# Designing a minibinder against a SUKH-3 domain-containing protein

The target was a SUKH-3 domain-containing protein from Paenibacillaceae.

Target sequence: MSKETLKILRDSGWYEGRSIDIKEIEENLERLGYIVFPEVKNFLKEFGNLVIEDSINDETHNTSIRFTNYDNCGSFKSEEKYAGESLVPVGMIDSGYLVLFVSESGKVYCSTGKLGDNSIEAWENLISGGGGKPWGNF

Starting binder: PSAEELIELAEFYIEIKKLLKEAPRPFKSKIGIRNSRDFIAYVKKNLDKFSDKEREELEKKIDELEKVIDEVLNN

In silico complex, binder last:
Amino acid sequence: MSKETLKILRDSGWYEGRSIDIKEIEENLERLGYIVFPEVKNFLKEFGNLVIEDSINDETHNTSIRFTNYDNCGSFKSEEKYAGESLVPVGMIDSGYLVLFVSESGKVYCSTGKLGDNSIEAWENLISGGGGKPWGNF
Amino acid sequence: PSAEELIELAEFYIEIKKLLKEAPRPFKSKIGIRNSRDFIAYVKKNLDKFSDKEREELEKKIDELEKVIDEVLNN
Repeated sequence: MSKETLKILRDSGWYEGRSIDIKEIEENLERLGYIVFPEVKNFLKEFGNLVIEDSINDETHNTSIRFTNYDNCGSFKSEEKYAGESLVPVGMIDSGYLVLFVSESGKVYCSTGKLGDNSIEAWENLISGGGGKPWGNF
Repeated sequence: PSAEELIELAEFYIEIKKLLKEAPRPFKSKIGIRNSRDFIAYVKKNLDKFSDKEREELEKKIDELEKVIDEVLNN
């Protein structure tokens, strides 16, 4: 993970070994019908409740891993079809315009495509702008 | 992927416009715009793999998606 990405994550309150209590987050997701898979739990324990800000072309963008009023389970059928596995919404990116997902296997996606096979790759692509891919990863 | 699958994905990206229309600047949805543009480039590069009718439908849908992206960028 690049020095830029690490700095921005640490500025938001992240640190290596971070593990928060996610009971309220889990309860809210389960109330909406989601299964909080082990890889989703791991992501939430490390990154839950963070708001990550970066600047791109003179504008501040944020990614929020705080609980929000996500749509119920079943609302993301297209994204799950494209991902090929179950997805759980864990946050919002682009200042709330796109949903961030973690899959049953621990891959990271957003509303418009894949961000990475794990959280390290996803944060690098989100923060440094390097390269998520559109759906239809052929 | 089939022409139908590509048309479906184009329609999905058009639907995302509802979420992006309120963005004050195109760079606030950097990932969304880039993904749509990369998808458009893929479709255009592969148009010759489809029938004449499928190509016409894809071109129409891609033109629609490009218009939606322009609306987001000019908002």

Every structure and outcome here was computed, with predictions rather than experiments judging each variant.

## The first helix and its neighbours

Let's begin with Leu9 to Ser, at a binder leucine that packed against the target's Tyr82 and Trp135. The model said this greatly weakened the interface. It could no longer place the binder reliably, probably because small, polar serine left those aromatic rings uncovered.

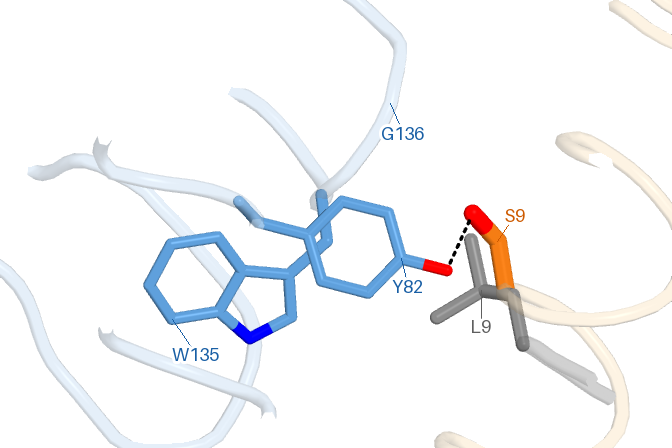
Leu9 to Ser near Tyr82 and Trp135, with the old side chain gray, the new one orange and target residues blue. In every panel, a dashed line is a polar contact in that particular model; only those that persist from model to model count as bonds in the text.

Next came Phe12 to Arg, replacing a ring that lay against the target's Ser78, Glu79, Tyr82 and Trp135. Predicted affinity was reduced. Arginine formed a salt bridge with Glu79, and binder Ile16 reached target Ser111, but these apparently could not repay the lost aromatic packing.

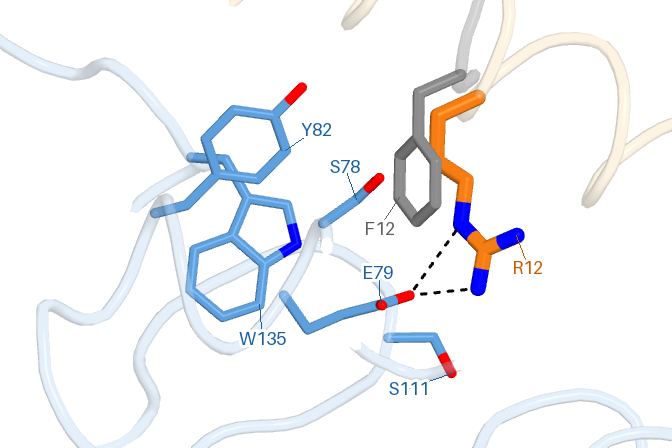
Phe12 to Arg beside target Glu79, Tyr82 and Trp135.

Tyr13 to Arg replaced a residue that both packed against target Thr112 and Trp135 and hydrogen-bonded to their backbone. This was expected to make the binder far less potent. No dependable complex emerged, suggesting that a flexible, charged chain could not stand in for the ring.

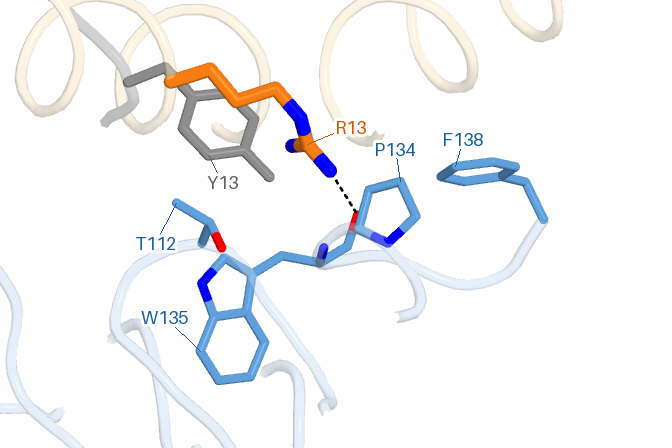
Tyr13 to Arg beside target Thr112 and Trp135.

Across on the second helix, Ile31 to Met came with Gly32 to Ser. The isoleucine rested on target Leu115 and Leu126, while the glycine grazed Asp94, Leu98 and Thr112. The model left the interface about as strong as before. Methionine added target Ile93 and Cys110, serine remained peripheral, and binder Lys30 lost target Ile56, so gains and losses may have cancelled.

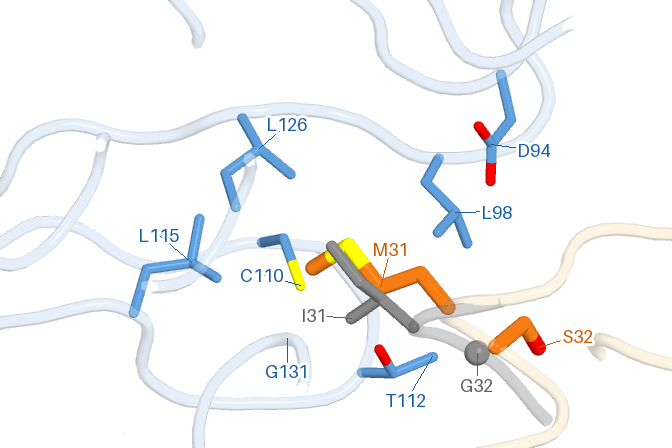
Ile31 to Met and Gly32 to Ser near target Leu98, Cys110, Leu115 and Leu126.

Leu9 to His returned us to the leucine against target Tyr82 and Trp135. Predicted affinity fell sharply, and the binder's placement became uncertain. Histidine offered more bulk than serine, but its polar ring presumably suited this greasy patch poorly.

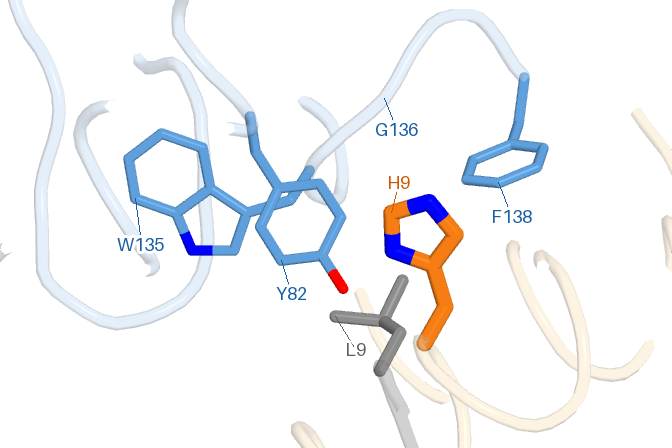
Leu9 to His beside target Tyr82 and Trp135.

Leu9 to Ser was then paired with Phe27 to Met, combining that same site with a loop residue that had no consistent target contact. The expected result was a far less potent binder, without a reliable pose. Ser9 had done this alone, so we learned little about methionine.

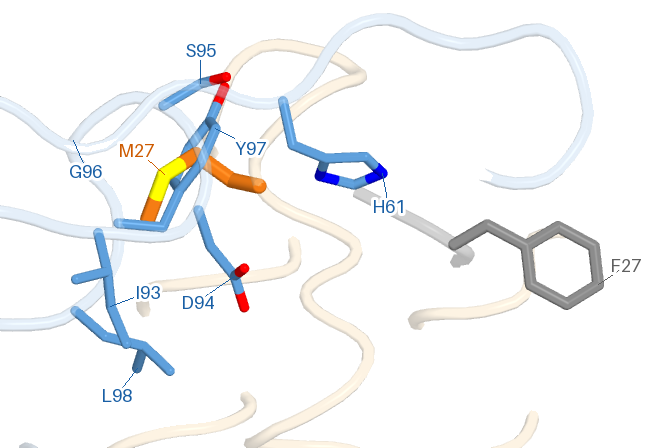
Phe27 to Met, overlaid on the parent's pose near target Asp94, Ser95 and Tyr97.

Phe12 to Tyr added a hydroxyl to the ring touching target Ser78, Glu79, Tyr82 and Trp135. The model said the interface held its strength. Tyrosine kept most of the packing and hydrogen-bonded to Glu79 and the Ser111 backbone, while binder Lys30 engaged target Asp54 and Leu126. The ring seemed to matter more than the extra bonds, and the parent sequence stayed unchanged.

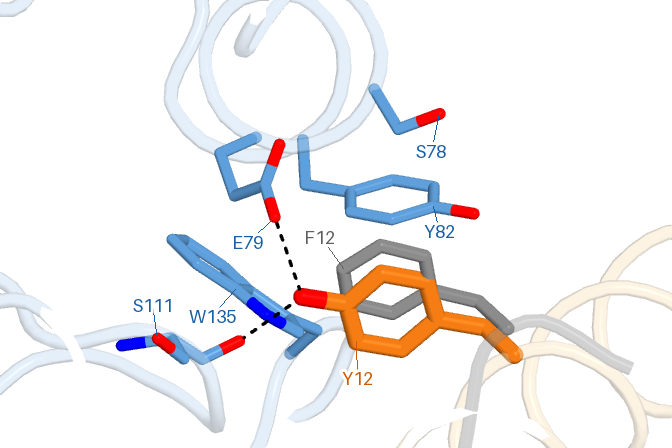
Phe12 to Tyr among target Glu79, Tyr82, Ser111 and Trp135.

Tyr13 to Leu put an aliphatic group where tyrosine had packed and hydrogen-bonded against target Thr112 and Trp135. Predicted affinity dropped steeply, with no credible docking arrangement. Hydrophobicity alone was apparently insufficient without the flat ring and its hydroxyl.

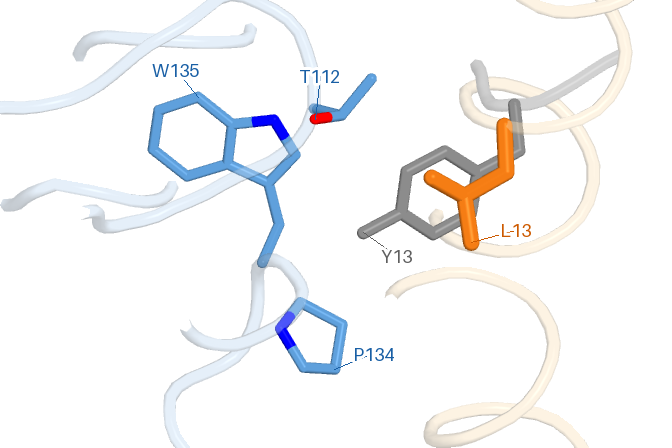
Tyr13 to Leu beside target Thr112 and Trp135.

Leu9 to Ile shifted the branch point of the side chain facing target Tyr82 and Trp135. This was predicted to make the binder more potent, and it became the parent sequence. Isoleucine kept both partners, while binder Pro1 reached target Gly136 and binder Tyr42 reached Asn137. Its shape may have seated the binder better against the target's C-terminal loop.

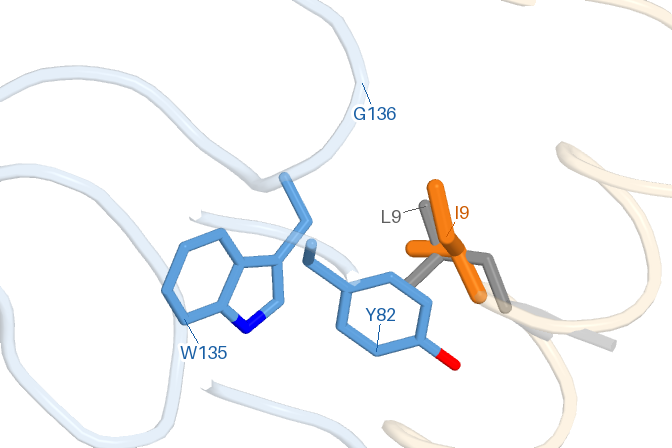
Leu9 to Ile beside target Tyr82 and Trp135.

Ile16 to Val was combined with Phe39 to His. The isoleucine only brushed target Ser111 and Thr112, whereas the phenylalanine, on the second helix, lay on Pro134. The model indicated a much weaker interface and found no convincing pose. Both substitutions reduced hydrophobic surface, and either could have been responsible.

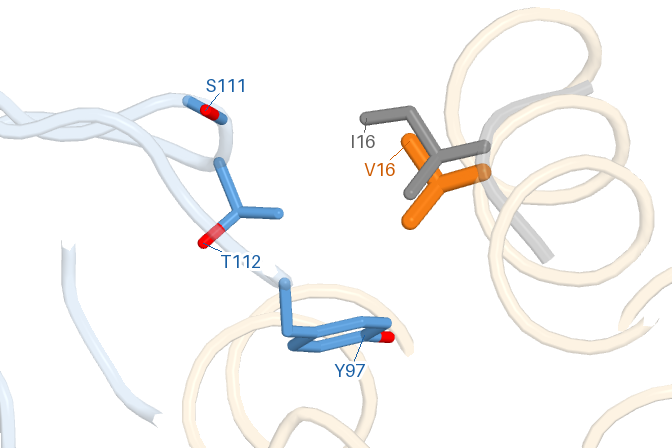
Ile16 to Val, overlaid on the parent's pose near target Ser111 and Thr112.

Ile9 to Trp enlarged the residue packed against target Tyr82 and Trp135. Computed affinity was greatly reduced, and the binder had no trustworthy placement. The indole was probably too large; together with serine and histidine, it pointed to a site needing a medium-sized aliphatic group.

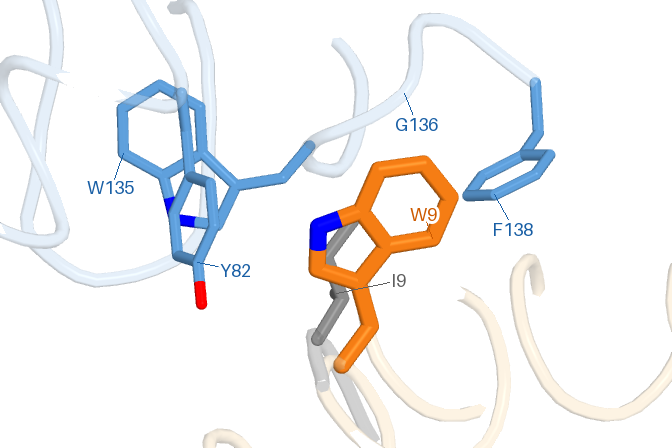
Ile9 to Trp beside target Tyr82 and Trp135.

## The connecting loop and nearby helix positions

Tyr13 to Phe came with Phe27 to Pro. The tyrosine hydrogen-bonded to the backbone of target Thr112 and Trp135, and the loop phenylalanine now rested on Asp94 and Ser95. The pair was predicted to lower potency. Phe13 packed against Thr112, Pro134 and Trp135 without those bonds, and Pro27 touched Tyr97 instead. The missing hydroxyl, the altered loop or both could explain the loss.

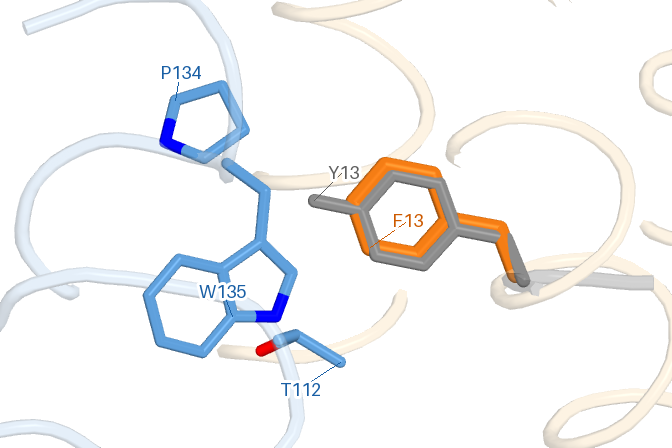
Tyr13 to Phe beside target Thr112, Pro134 and Trp135.

Leu20 to Ile changed a first-helix residue lying on target Tyr97. The model found the interface essentially as strong as the parent's. Isoleucine kept that contact, although binder Phe27 lost target Ser95. Either aliphatic shape seemed adequate.

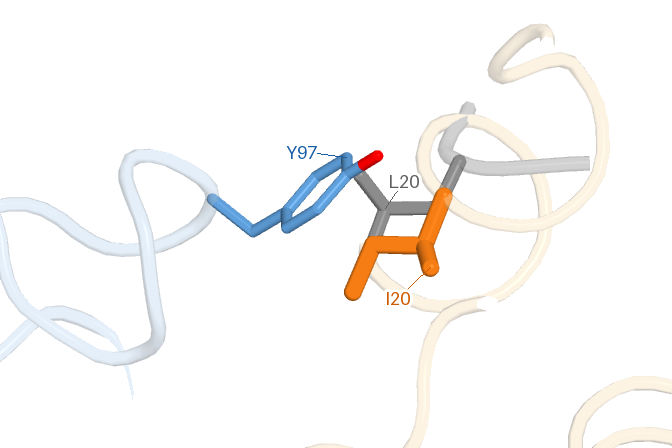
Leu20 to Ile against target Tyr97.

Glu8 to Tyr replaced the first helix's salt-bridge partner for target Lys81. Predicted affinity was far lower. Tyrosine merely skimmed target Tyr82, which suggested that the charge pair supplied something a loosely placed ring could not.

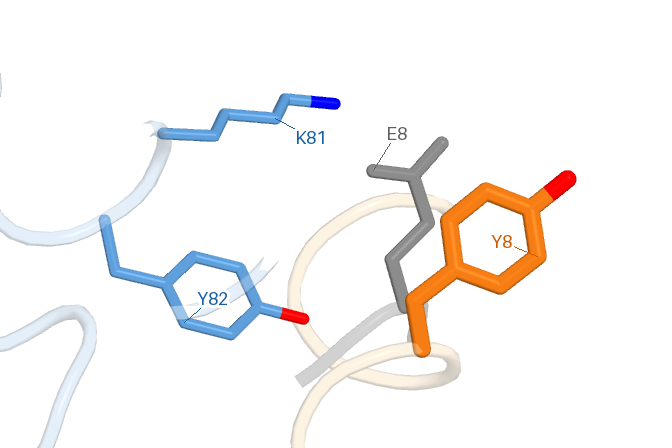
Glu8 to Tyr near target Lys81 and Tyr82.

Phe27 to Leu changed only the loop residue resting on target Asp94 and Ser95. It was expected to leave the binder less potent. Leucine kept Asp94 and exchanged Ser95 for Tyr97. Perhaps the broad ring supported this loop better, though the contacts gave no clear explanation.

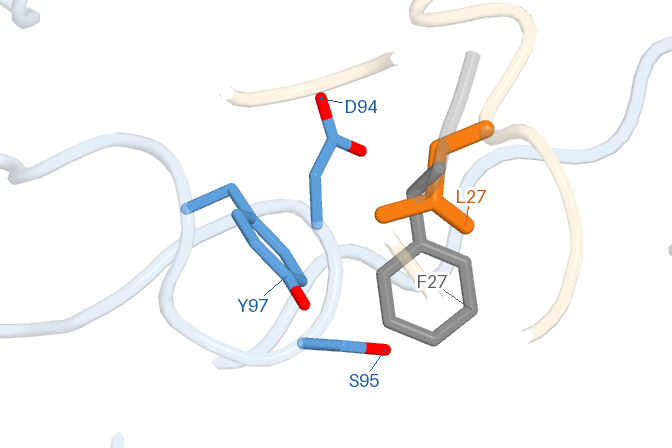
Phe27 to Leu near target Asp94, Ser95 and Tyr97.

## The second helix

Tyr42 to Asn shortened a side chain packed on target Asn137. The model said this strengthened the interface, so it joined Ile9 in the parent sequence. Asparagine touched target Phe138, as did binder Pro1 and Leu6, and Pro1 also reached Asn137, although binder Phe12 lost target Trp135. Removing bulk may have let the target's tail settle against both helices.

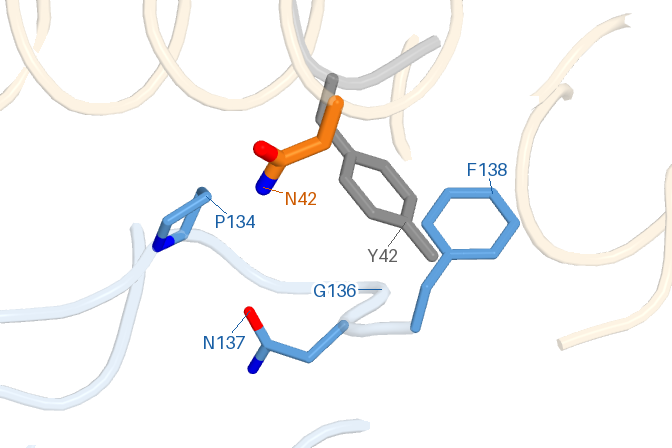
Tyr42 to Asn beside target Asn137 and Phe138.

Gly32 to Ala arrived with Asn35 to His. The glycine lightly touched target Leu98 and Thr112; the asparagine hydrogen-bonded to Thr112's side chain and backbone and packed against Thr112 and Pro134. Predicted affinity improved, and both substitutions were carried forward.

Histidine kept those interactions, adding a hydrogen bond to the target's Gly131 backbone and packing on Gly113. Binder Phe27, Lys30 and Ile31 gained target Thr60, His61 and Gly131, respectively. Alanine still made little contact but may have steadied the helix. Neither substitution was tested alone, so we cannot divide the credit.

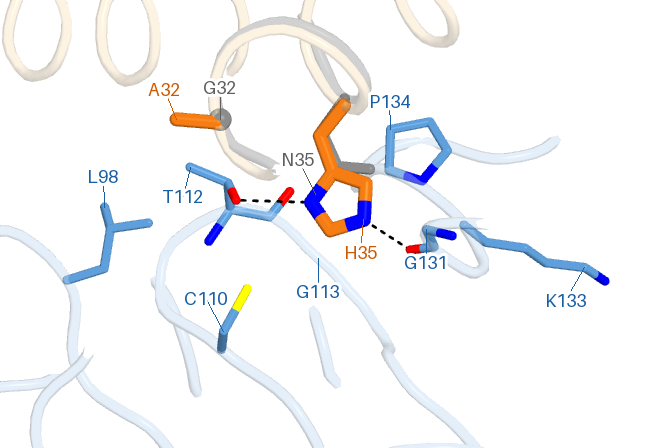
Asn35 to His and Gly32 to Ala near target Leu98, Thr112, Gly131 and Pro134.

Lys30 to Arg was paired with Arg34 to Lys. The lysine lay on target His61, and the arginine hydrogen-bonded to the backbone of Gly129 and Gly130. The variant was predicted to be about as potent as its parent. Arg30 gained a salt bridge to target Asp54, packing on Thr63 and backbone bonds to Leu126 and Ile127. Lys34 only packed against Gly130 and Gly131, and binder Phe27 lost target Thr60. It looked like an even trade.

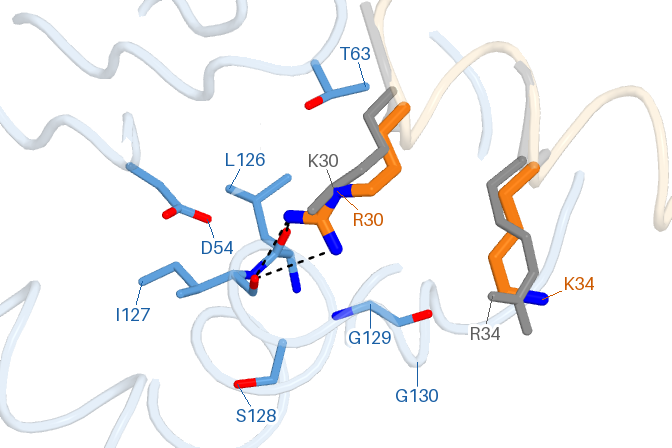
Lys30 to Arg and Arg34 to Lys near target Asp54, Leu126, Gly129 and Gly130.

Lys30 to Arg was also tried alone, again replacing the lysine on target His61. The model showed no real change in interface strength. Arginine kept His61, paired with Asp54 and bonded to the Leu126 backbone, while binder Phe27 again lost Thr60. So arginine had probably not been masking a large cost from Lys34; neither position seemed particular about these basic residues.

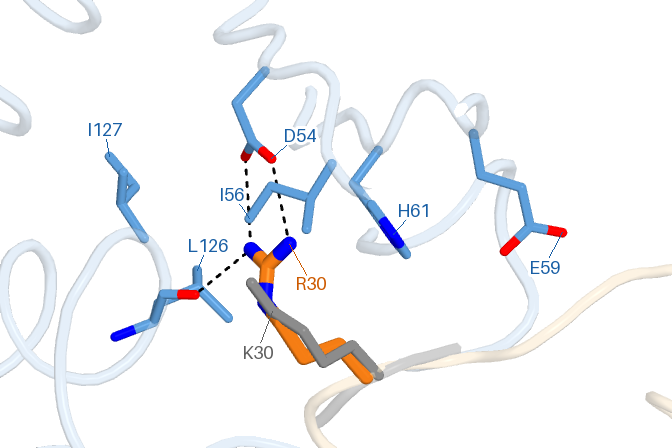
Lys30 to Arg near target Asp54, His61 and Leu126.

## The whole interface

The best design combined Leu9 to Ile, Gly32 to Ala, Asn35 to His and Tyr42 to Asn. It was predicted to bind far better than the starting design, with a confidently modelled interface.

Final binder: PSAEELIEIAEFYIEIKKLLKEAPRPFKSKIAIRHSRDFIANVKKNLDKFSDKEREELEKKIDELEKVIDEVLNN

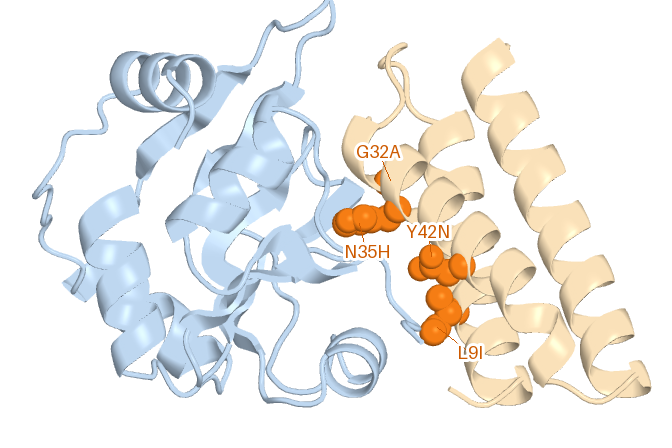
The final complex, with the target pale blue, the binder pale orange and side chains differing from the start as orange spheres.

So what does this target want? On the binder's first helix, the predictions favor glutamate at position 8 for target Lys81, a medium aliphatic residue at 9, preferably isoleucine, for Tyr82 and Trp135, and phenylalanine or tyrosine at 12. They favor tyrosine at 13, supplying both packing and backbone hydrogen bonds. Position 20 accepts leucine or isoleucine against target Tyr97, and loop position 27 prefers phenylalanine.

On the second helix, the predictions favor Ala32 with His35 near target Thr112, and asparagine over tyrosine at 42 beside Phe138. The best model also retains hydrophobic Ile31 against target Leu115 and Leu126, and Phe39 against Pro134.

They argue against polar or oversized residues at 9, losing the rings at 12 or 13, breaking the salt bridge at 8, and combining Val16 with His39. Extra polar contacts at 12 or 30 brought no predicted advantage by themselves.